# Substitutions in a nanobody against a rhodanese-like protein

The target was a rhodanese-like domain-containing protein from *Candidatus* Trichorickettsia mobilis, or possibly one domain of it.

Target sequence: MTVRNLTSIEAYGLMQTTLGSMLIDVRTDKEWQENGVILNNKHNIILLLSWRILPDMVQNPSFVEEMSIKVNDYHTHLFFLCRSGVRSFEAANFITNHGYLNCYNIVDGFLGGEHGKGWKNNNLPWQVL

Starting nanobody (VHH): EVQLVESGGGLVQAGGSLRLSCVASGITVEDSVLAWYRQPPGNERDWVATIFLDLTFYADSVKGRFTVSRDNAKNTLYLQMNSLEPEDTATYYCWDPIGNIWGQGTLVTVSS

Backbone model:
């Protein structure tokens, strides 16, 4: 099953309205510290959970266990984000295969890529850690 | 430049139906994220439904009773409300969350 791709602007719009949705930022700790993170709001929970772990960028072996602890409702709308949309697509498909029904990939990521300018460069809300 | 104008509110008996309209200008409803909110008397605005392309999202309290849709030719968003209950009494607003533009609202009163 193919995960639905959304631009950062589209995902932001949906997240602004959809009660109980979660954004899953799958970037590394270093990326969060250097480039910032997305602002919480009253409608959304932001979960920071790396899909690949420094220094070797191997898949996080705890990813599905951490997700199941933090997200116990398979109907929760989950918006996956990384730097440019590649890691988040991998993570979203992985989680979809574990029974989560409403996973979306933010295709232009935090800093942009081939599909758009990204969350930060579109001036969507973010903060420094 | 962006305007949203709601209409179609009124008094309706419990169990009845009503269809609200939101006419947009300055944006195209076909490819916009748009939402319906409602504000019961003396309360905060509550989310009702969201539409984007083929995606629709509903608050638990309205699932199965309300349907959001649009007419792209008329640049209009709709909210079909069925099986209305007195708790649905509120001013209903449409909202452009990206532009942060609200309509003026349309009052729905559901009588017992």
């Amino acid at each position: 099953m193919t995960v639905r791709n959304l631009t950062s602007i589209e995902a932001y719009g949906l997240m602004q309205t959809t009660l109980g949705s979660m954004l899953i930022d799958v970037r590394t700790d270093k990326e969060w510290q250097e480039n910032g993170v997305i602002l919480n709001n009253k409608h959304n929970i932001i979960l920071l959970l790396s899909w690949r772990i420094l220094p070797d960028m191997v898949q996080n072996p705890s990813f599905v266990e951490e997700m199941s602890i933090k997200v116990n409702d398979y109907h929760t709308h989950l918006f996956f984000l990384c730097r440019s949309g590649v890691r988040s697509f991998e993570a979203a498909n992985f989680i979809t295969n574990h029974g989560y029904l409403n996973c979306y990939n933010i295709v232009d990521g935090f800093l942009g890529g081939e599909h758009g300018k990204g969350w930060k460069n579109n001036n969507l809300p973010w903060q420094v850690l | 430049e962006v305007q949203l104008v709601e209409s179609g509110g009124g008094l309706v008996q419990a169990g009845g139906s009503l269809r609200l309209s939101c006419v947009a200008s300055g944006i195209t409803v076909e490819d916009s994220v748009l939402a319906w909110y409602r504000q019961p008397p003396g309360n905060e605005r509550d989310w009702v439904a969201t539409i984007f392309l083929d995606l629709t999202f509903y608050a638990d309290s309205v699932k199965g009773r309300f349907t959001v849709s649009r007419d792209n030719a008329k640049n209009t968003l709709y909210l079909q409300m069925n099986s209305l209950e007195p708790e649905d009494t509120a001013t209903y607003y449409c909202w452009d969350p990206i532009g942060n533009i609200w309509g003026q609202g349309t009052l729905v009163t559901v009588s017992s």

Residues are numbered sequentially along each chain, not by an antibody convention. All structures and binding outcomes here were computer predictions, not measurements.

The site centred on a target helix bearing Ile9, Glu10, Tyr12, Gly13, Leu14, Gln16 and Thr17. Nearby were strand residues Arg4, Leu6 and Tyr104 and loop residues Thr18 and His77. The nanobody's CDR1 and CDR3 met the helix, while CDR2 reached from the helix to the strands. Each candidate carried one substitution in the nanobody and was compared with the incumbent, the best design so far.

## Pro97Gly

Pro97Gly, in CDR3, ranked far worse than the starting design. The proline had rested against target Gly13 and Thr17, whereas the glycine candidate could not be placed reliably. Removing the ring probably cost both nonpolar surface and loop rigidity.

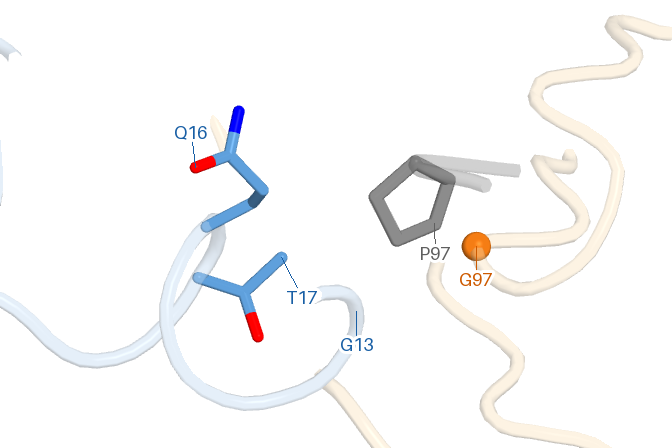
Pro97Gly beside target Gly13, Gln16 and Thr17, with the old side chain in gray, the new residue in orange and the target's residues in blue. In every panel, a dashed line is a polar contact in that particular model; the text goes by what most predictions agree on, which may be fewer bonds.

## Thr50Trp

Thr50Trp, in CDR2, brought a large predicted loss. The threonine had both packed against and hydrogen-bonded to target Thr17. With tryptophan, no dependable binding mode emerged, perhaps because a bulky indole could not reproduce that close polar fit.

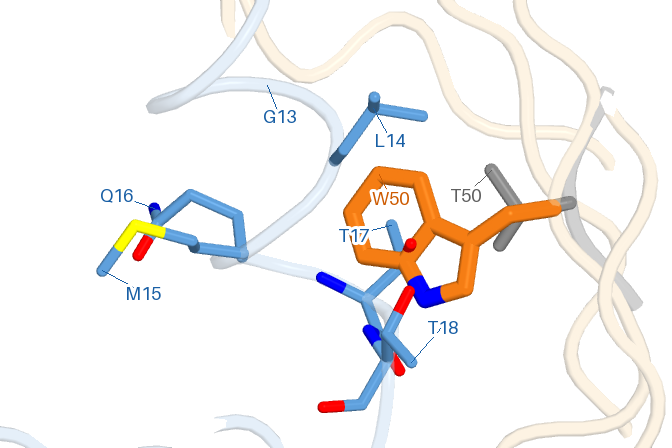
Thr50Trp laid onto the earlier design's pose, beside target residues Gly13 to Thr18.

## Leu53Arg

Leu53Arg, also in CDR2, ranked better and became the incumbent. Leucine had only grazed target Arg4, and arginine found no consistent partner, so direct contacts did not explain the gain. A charged side chain may have suited this peripheral position, near acidic target Glu10, better than a hydrophobic one.

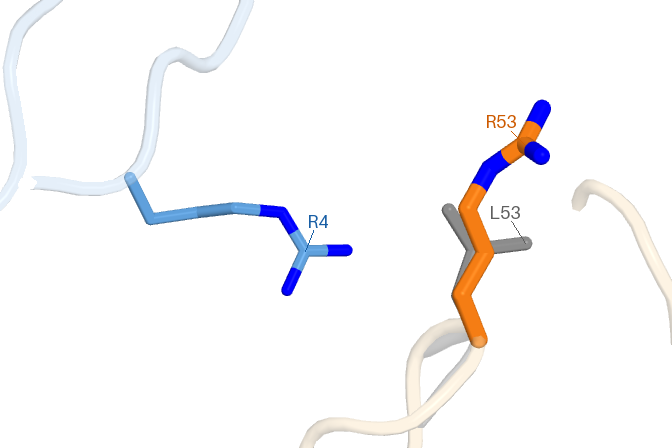
Leu53Arg beside target Arg4.

## Phe57Thr

Phe57Thr was predicted to weaken binding greatly and was discarded. This CDR2 phenylalanine had lain against target Leu14, His77 and Tyr104, but threonine scarcely reached His77. Nanobody Leu55 picked up target Leu14, while framework Trp47 lost target Thr18. Threonine was probably too short and polar for this patch.

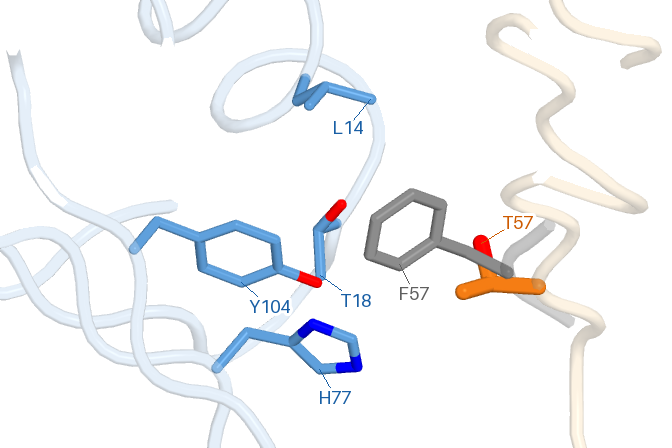
Phe57Thr among target Leu14, Thr18, His77 and Tyr104.

## Ile98Ala

The CDR3 substitution Ile98Ala ranked worse, leaving the incumbent in place. Isoleucine had covered target Ile9 and Gly13, whereas alanine merely brushed Ile9 and Tyr12. Nanobody Val33 gained contact with target Glu10, but nanobody Trp47, Leu55 and Phe57 parted from target Thr18, Tyr104 and Leu14, respectively. A methyl group seemed too small to keep the nanobody seated as before.

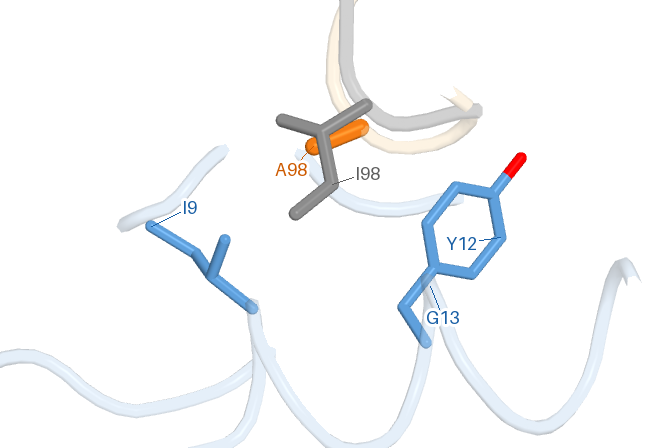
Ile98Ala beside target Ile9, Tyr12 and Gly13.

## Arg53Trp

With Arg53Trp, the candidate ranked far worse, and arginine stayed. Although arginine had lacked a steady partner, tryptophan settled against target Glu10, while nanobody Phe57 lost target Tyr104. The new contact was not necessarily favorable: a large ring beside a carboxylate may have displaced water without offering a countercharge.

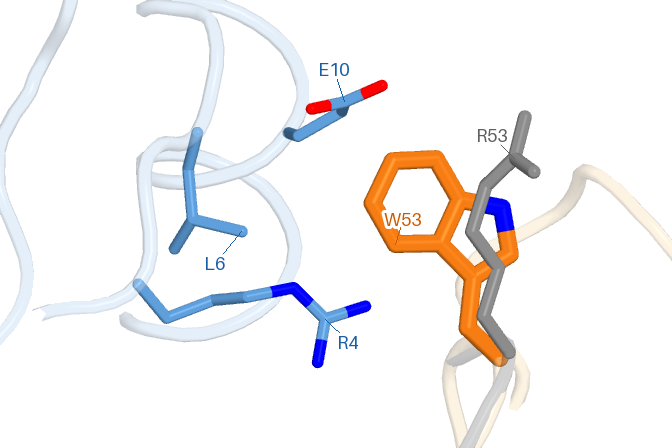
Arg53Trp beside target Arg4, Leu6 and Glu10.

## Leu55Val

A large predicted loss followed Leu55Val in CDR2. Leucine had leaned on target Arg4 and Tyr104, and with valine the arrangement of the complex became uncertain. Valine is also hydrophobic, but it is shorter and branches nearer the backbone, so it may have lacked the reach or altered the loop.

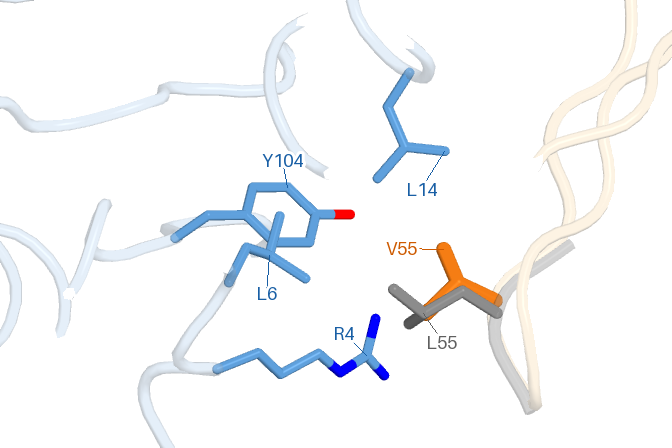
Leu55Val among target Arg4, Leu6, Leu14 and Tyr104.

## Phe57Leu

Phe57Leu was predicted to strengthen binding and joined Arg53 in the incumbent. Of the ring's target partners, Leu14, His77 and Tyr104, leucine kept only His77. Nanobody Leu55 exchanged target Tyr104 for Leu14, and framework Trp47 lost target Thr18.

Similar shifts had accompanied Phe57Thr, so they alone could not explain the gain. The likelier distinction was that leucine retained enough nonpolar bulk to pack against target His77, although its advantage over phenylalanine remained unclear.

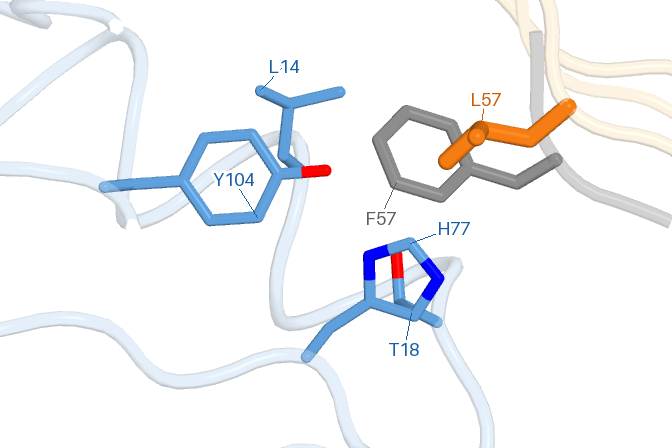
Phe57Leu among target Leu14, Thr18, His77 and Tyr104.

## Trp95Arg

Trp95Arg, in CDR3, ranked far worse than the new incumbent. The indole had lain across target Gln16 and Thr17, while arginine made only glancing contact with Gln16. A flexible, charged chain was apparently a poor replacement for a broad, flat ring.

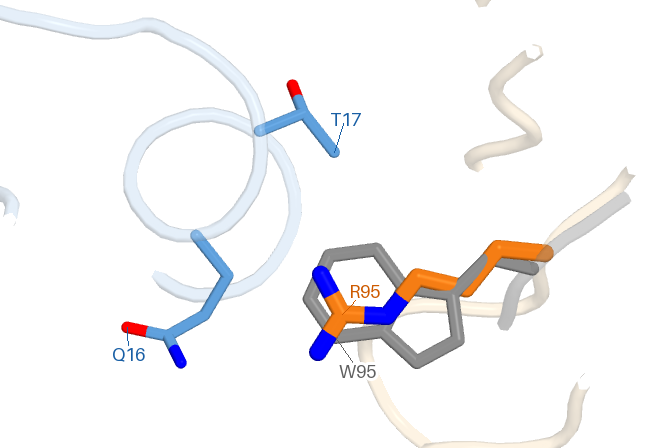
Trp95Arg beside target Gln16 and Thr17.

## Phe52Arg

Phe52Arg, in CDR2, was predicted to weaken binding sharply. Phenylalanine had nestled among target Leu6, Glu10 and Leu14, and the arginine candidate had no well-defined placement. Any attraction to Glu10 was presumably outweighed by putting a charge against the leucines.

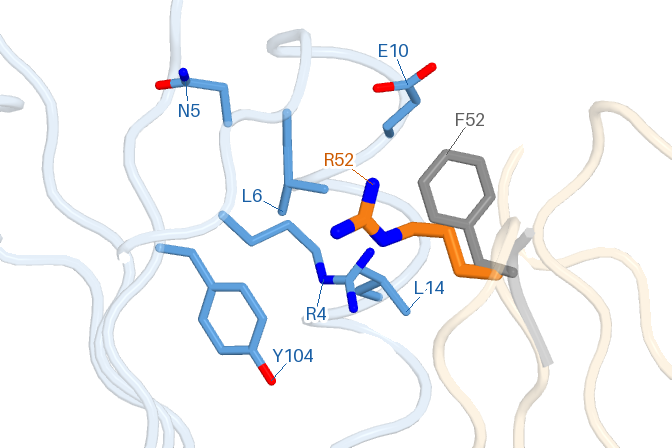
Phe52Arg laid onto the earlier design's pose, near target Arg4, Leu6, Glu10, Leu14 and Tyr104.

## Phe52Asn

Phe52Asn ranked far worse, so phenylalanine remained. The ring's packing with target Leu6, Glu10 and Leu14 again gave way to an uncertain complex. Since asparagine is neutral, the two results together pointed to lost hydrophobic surface rather than charge alone.

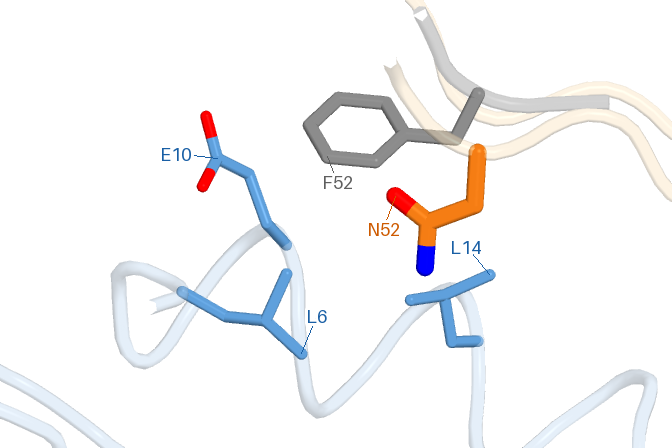
Phe52Asn laid onto the earlier design's pose, near target Leu6, Glu10 and Leu14.

## Thr50Ala

Thr50Ala produced a large predicted loss. Alanine lacked the hydroxyl that could hydrogen-bond to target Thr17, and the candidate adopted no reliable orientation. With both larger and smaller replacements rejected, this position appeared to depend on threonine's size, its hydroxyl or both.

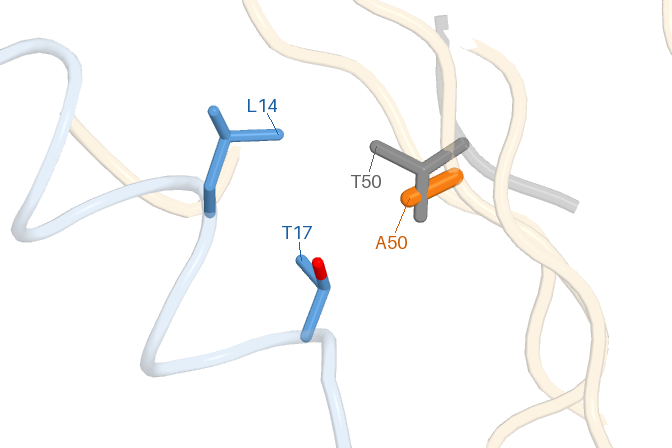
Thr50Ala beside target Leu14 and Thr17.

## Ile98Thr

Ile98Thr ranked worse and was not kept. Threonine preserved isoleucine's contact with target Ile9 but not with Gly13. Its hydroxyl may have been poorly suited to this nonpolar stretch of the helix.

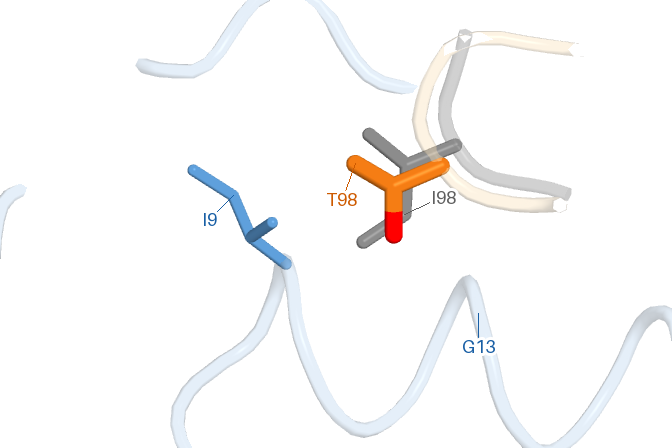
Ile98Thr beside target Ile9 and Gly13.

## Pro97Gln

Pro97Gln was predicted to weaken binding greatly. In the incumbent, proline fitted against target Gly13, Gln16 and Thr17, but glutamine left the binding mode unresolved. Together with the glycine result, this suggested that a compact, rigid ring suited the shallow surface over Gly13.

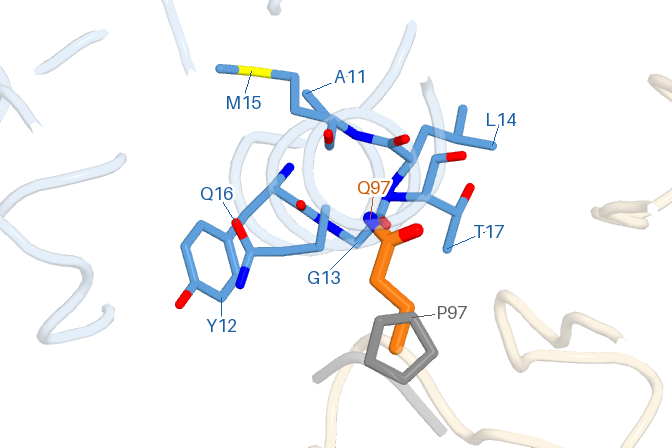
Pro97Gln laid onto the earlier design's pose, beside target residues Ala11 to Thr17.

## Ile98Val

Ile98Val gave a predicted gain and was carried forward. Like threonine, valine kept target Ile9 and gave up Gly13, so losing Gly13 was unlikely to explain threonine's result. Valine has nearly the same shape, with a methyl in place of the hydroxyl, which implied a preference for nonpolar character. The contacts did not show why it outranked isoleucine.

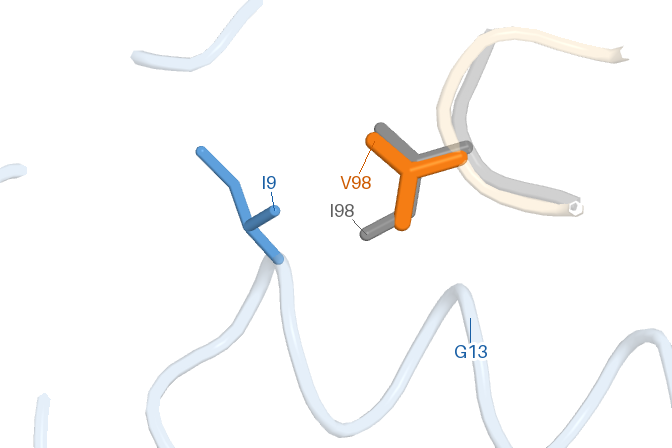
Ile98Val beside target Ile9 and Gly13.

## Leu53Arg, Phe57Leu and Ile98Val together

The best design combined these three substitutions and ranked far better than the start.

Final nanobody: EVQLVESGGGLVQAGGSLRLSCVASGITVEDSVLAWYRQPPGNERDWVATIFRDLTLYADSVKGRFTVSRDNAKNTLYLQMNSLEPEDTATYYCWDPVGNIWGQGTLVTVSS

In its confidently modelled interface, nanobody Arg53 formed a salt bridge with target Glu10, a pairing not established when the arginine was introduced. Framework Trp47, initially against target Thr17 and Thr18, was no longer among the contacts.

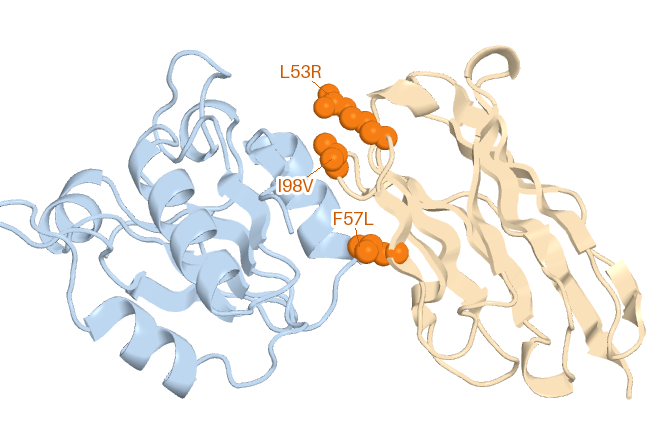
The final complex, with the target in pale blue, the nanobody in pale orange and the side chains of Arg53, Leu57 and Val98 as orange spheres.

## What the predictions favored

Around target Gly13, Gln16 and Thr17, the predictions favored a small hydrogen-bonding threonine at nanobody position 50, a broad aromatic ring at 95 and a rigid proline at 97. Toward the strands, they favored nanobody Phe52 over target Leu6 and Leu14, with the full length of Leu55 beside it. Every replacement tried at these five positions brought a large predicted loss. Nanobody Val33 and Ala35 also lay against the helix, and Asp54 formed a salt bridge with target Arg4, but their importance went untested.

The predicted gains came from the surrounding positions: arginine at 53 near target Glu10, and medium-sized aliphatic residues at 57 and 98 against target His77 and Ile9. The predictions argued against polar side chains at 52, 57 and 98, against a bulky indole at 50 or 53, and against trimming position 98 as far as alanine.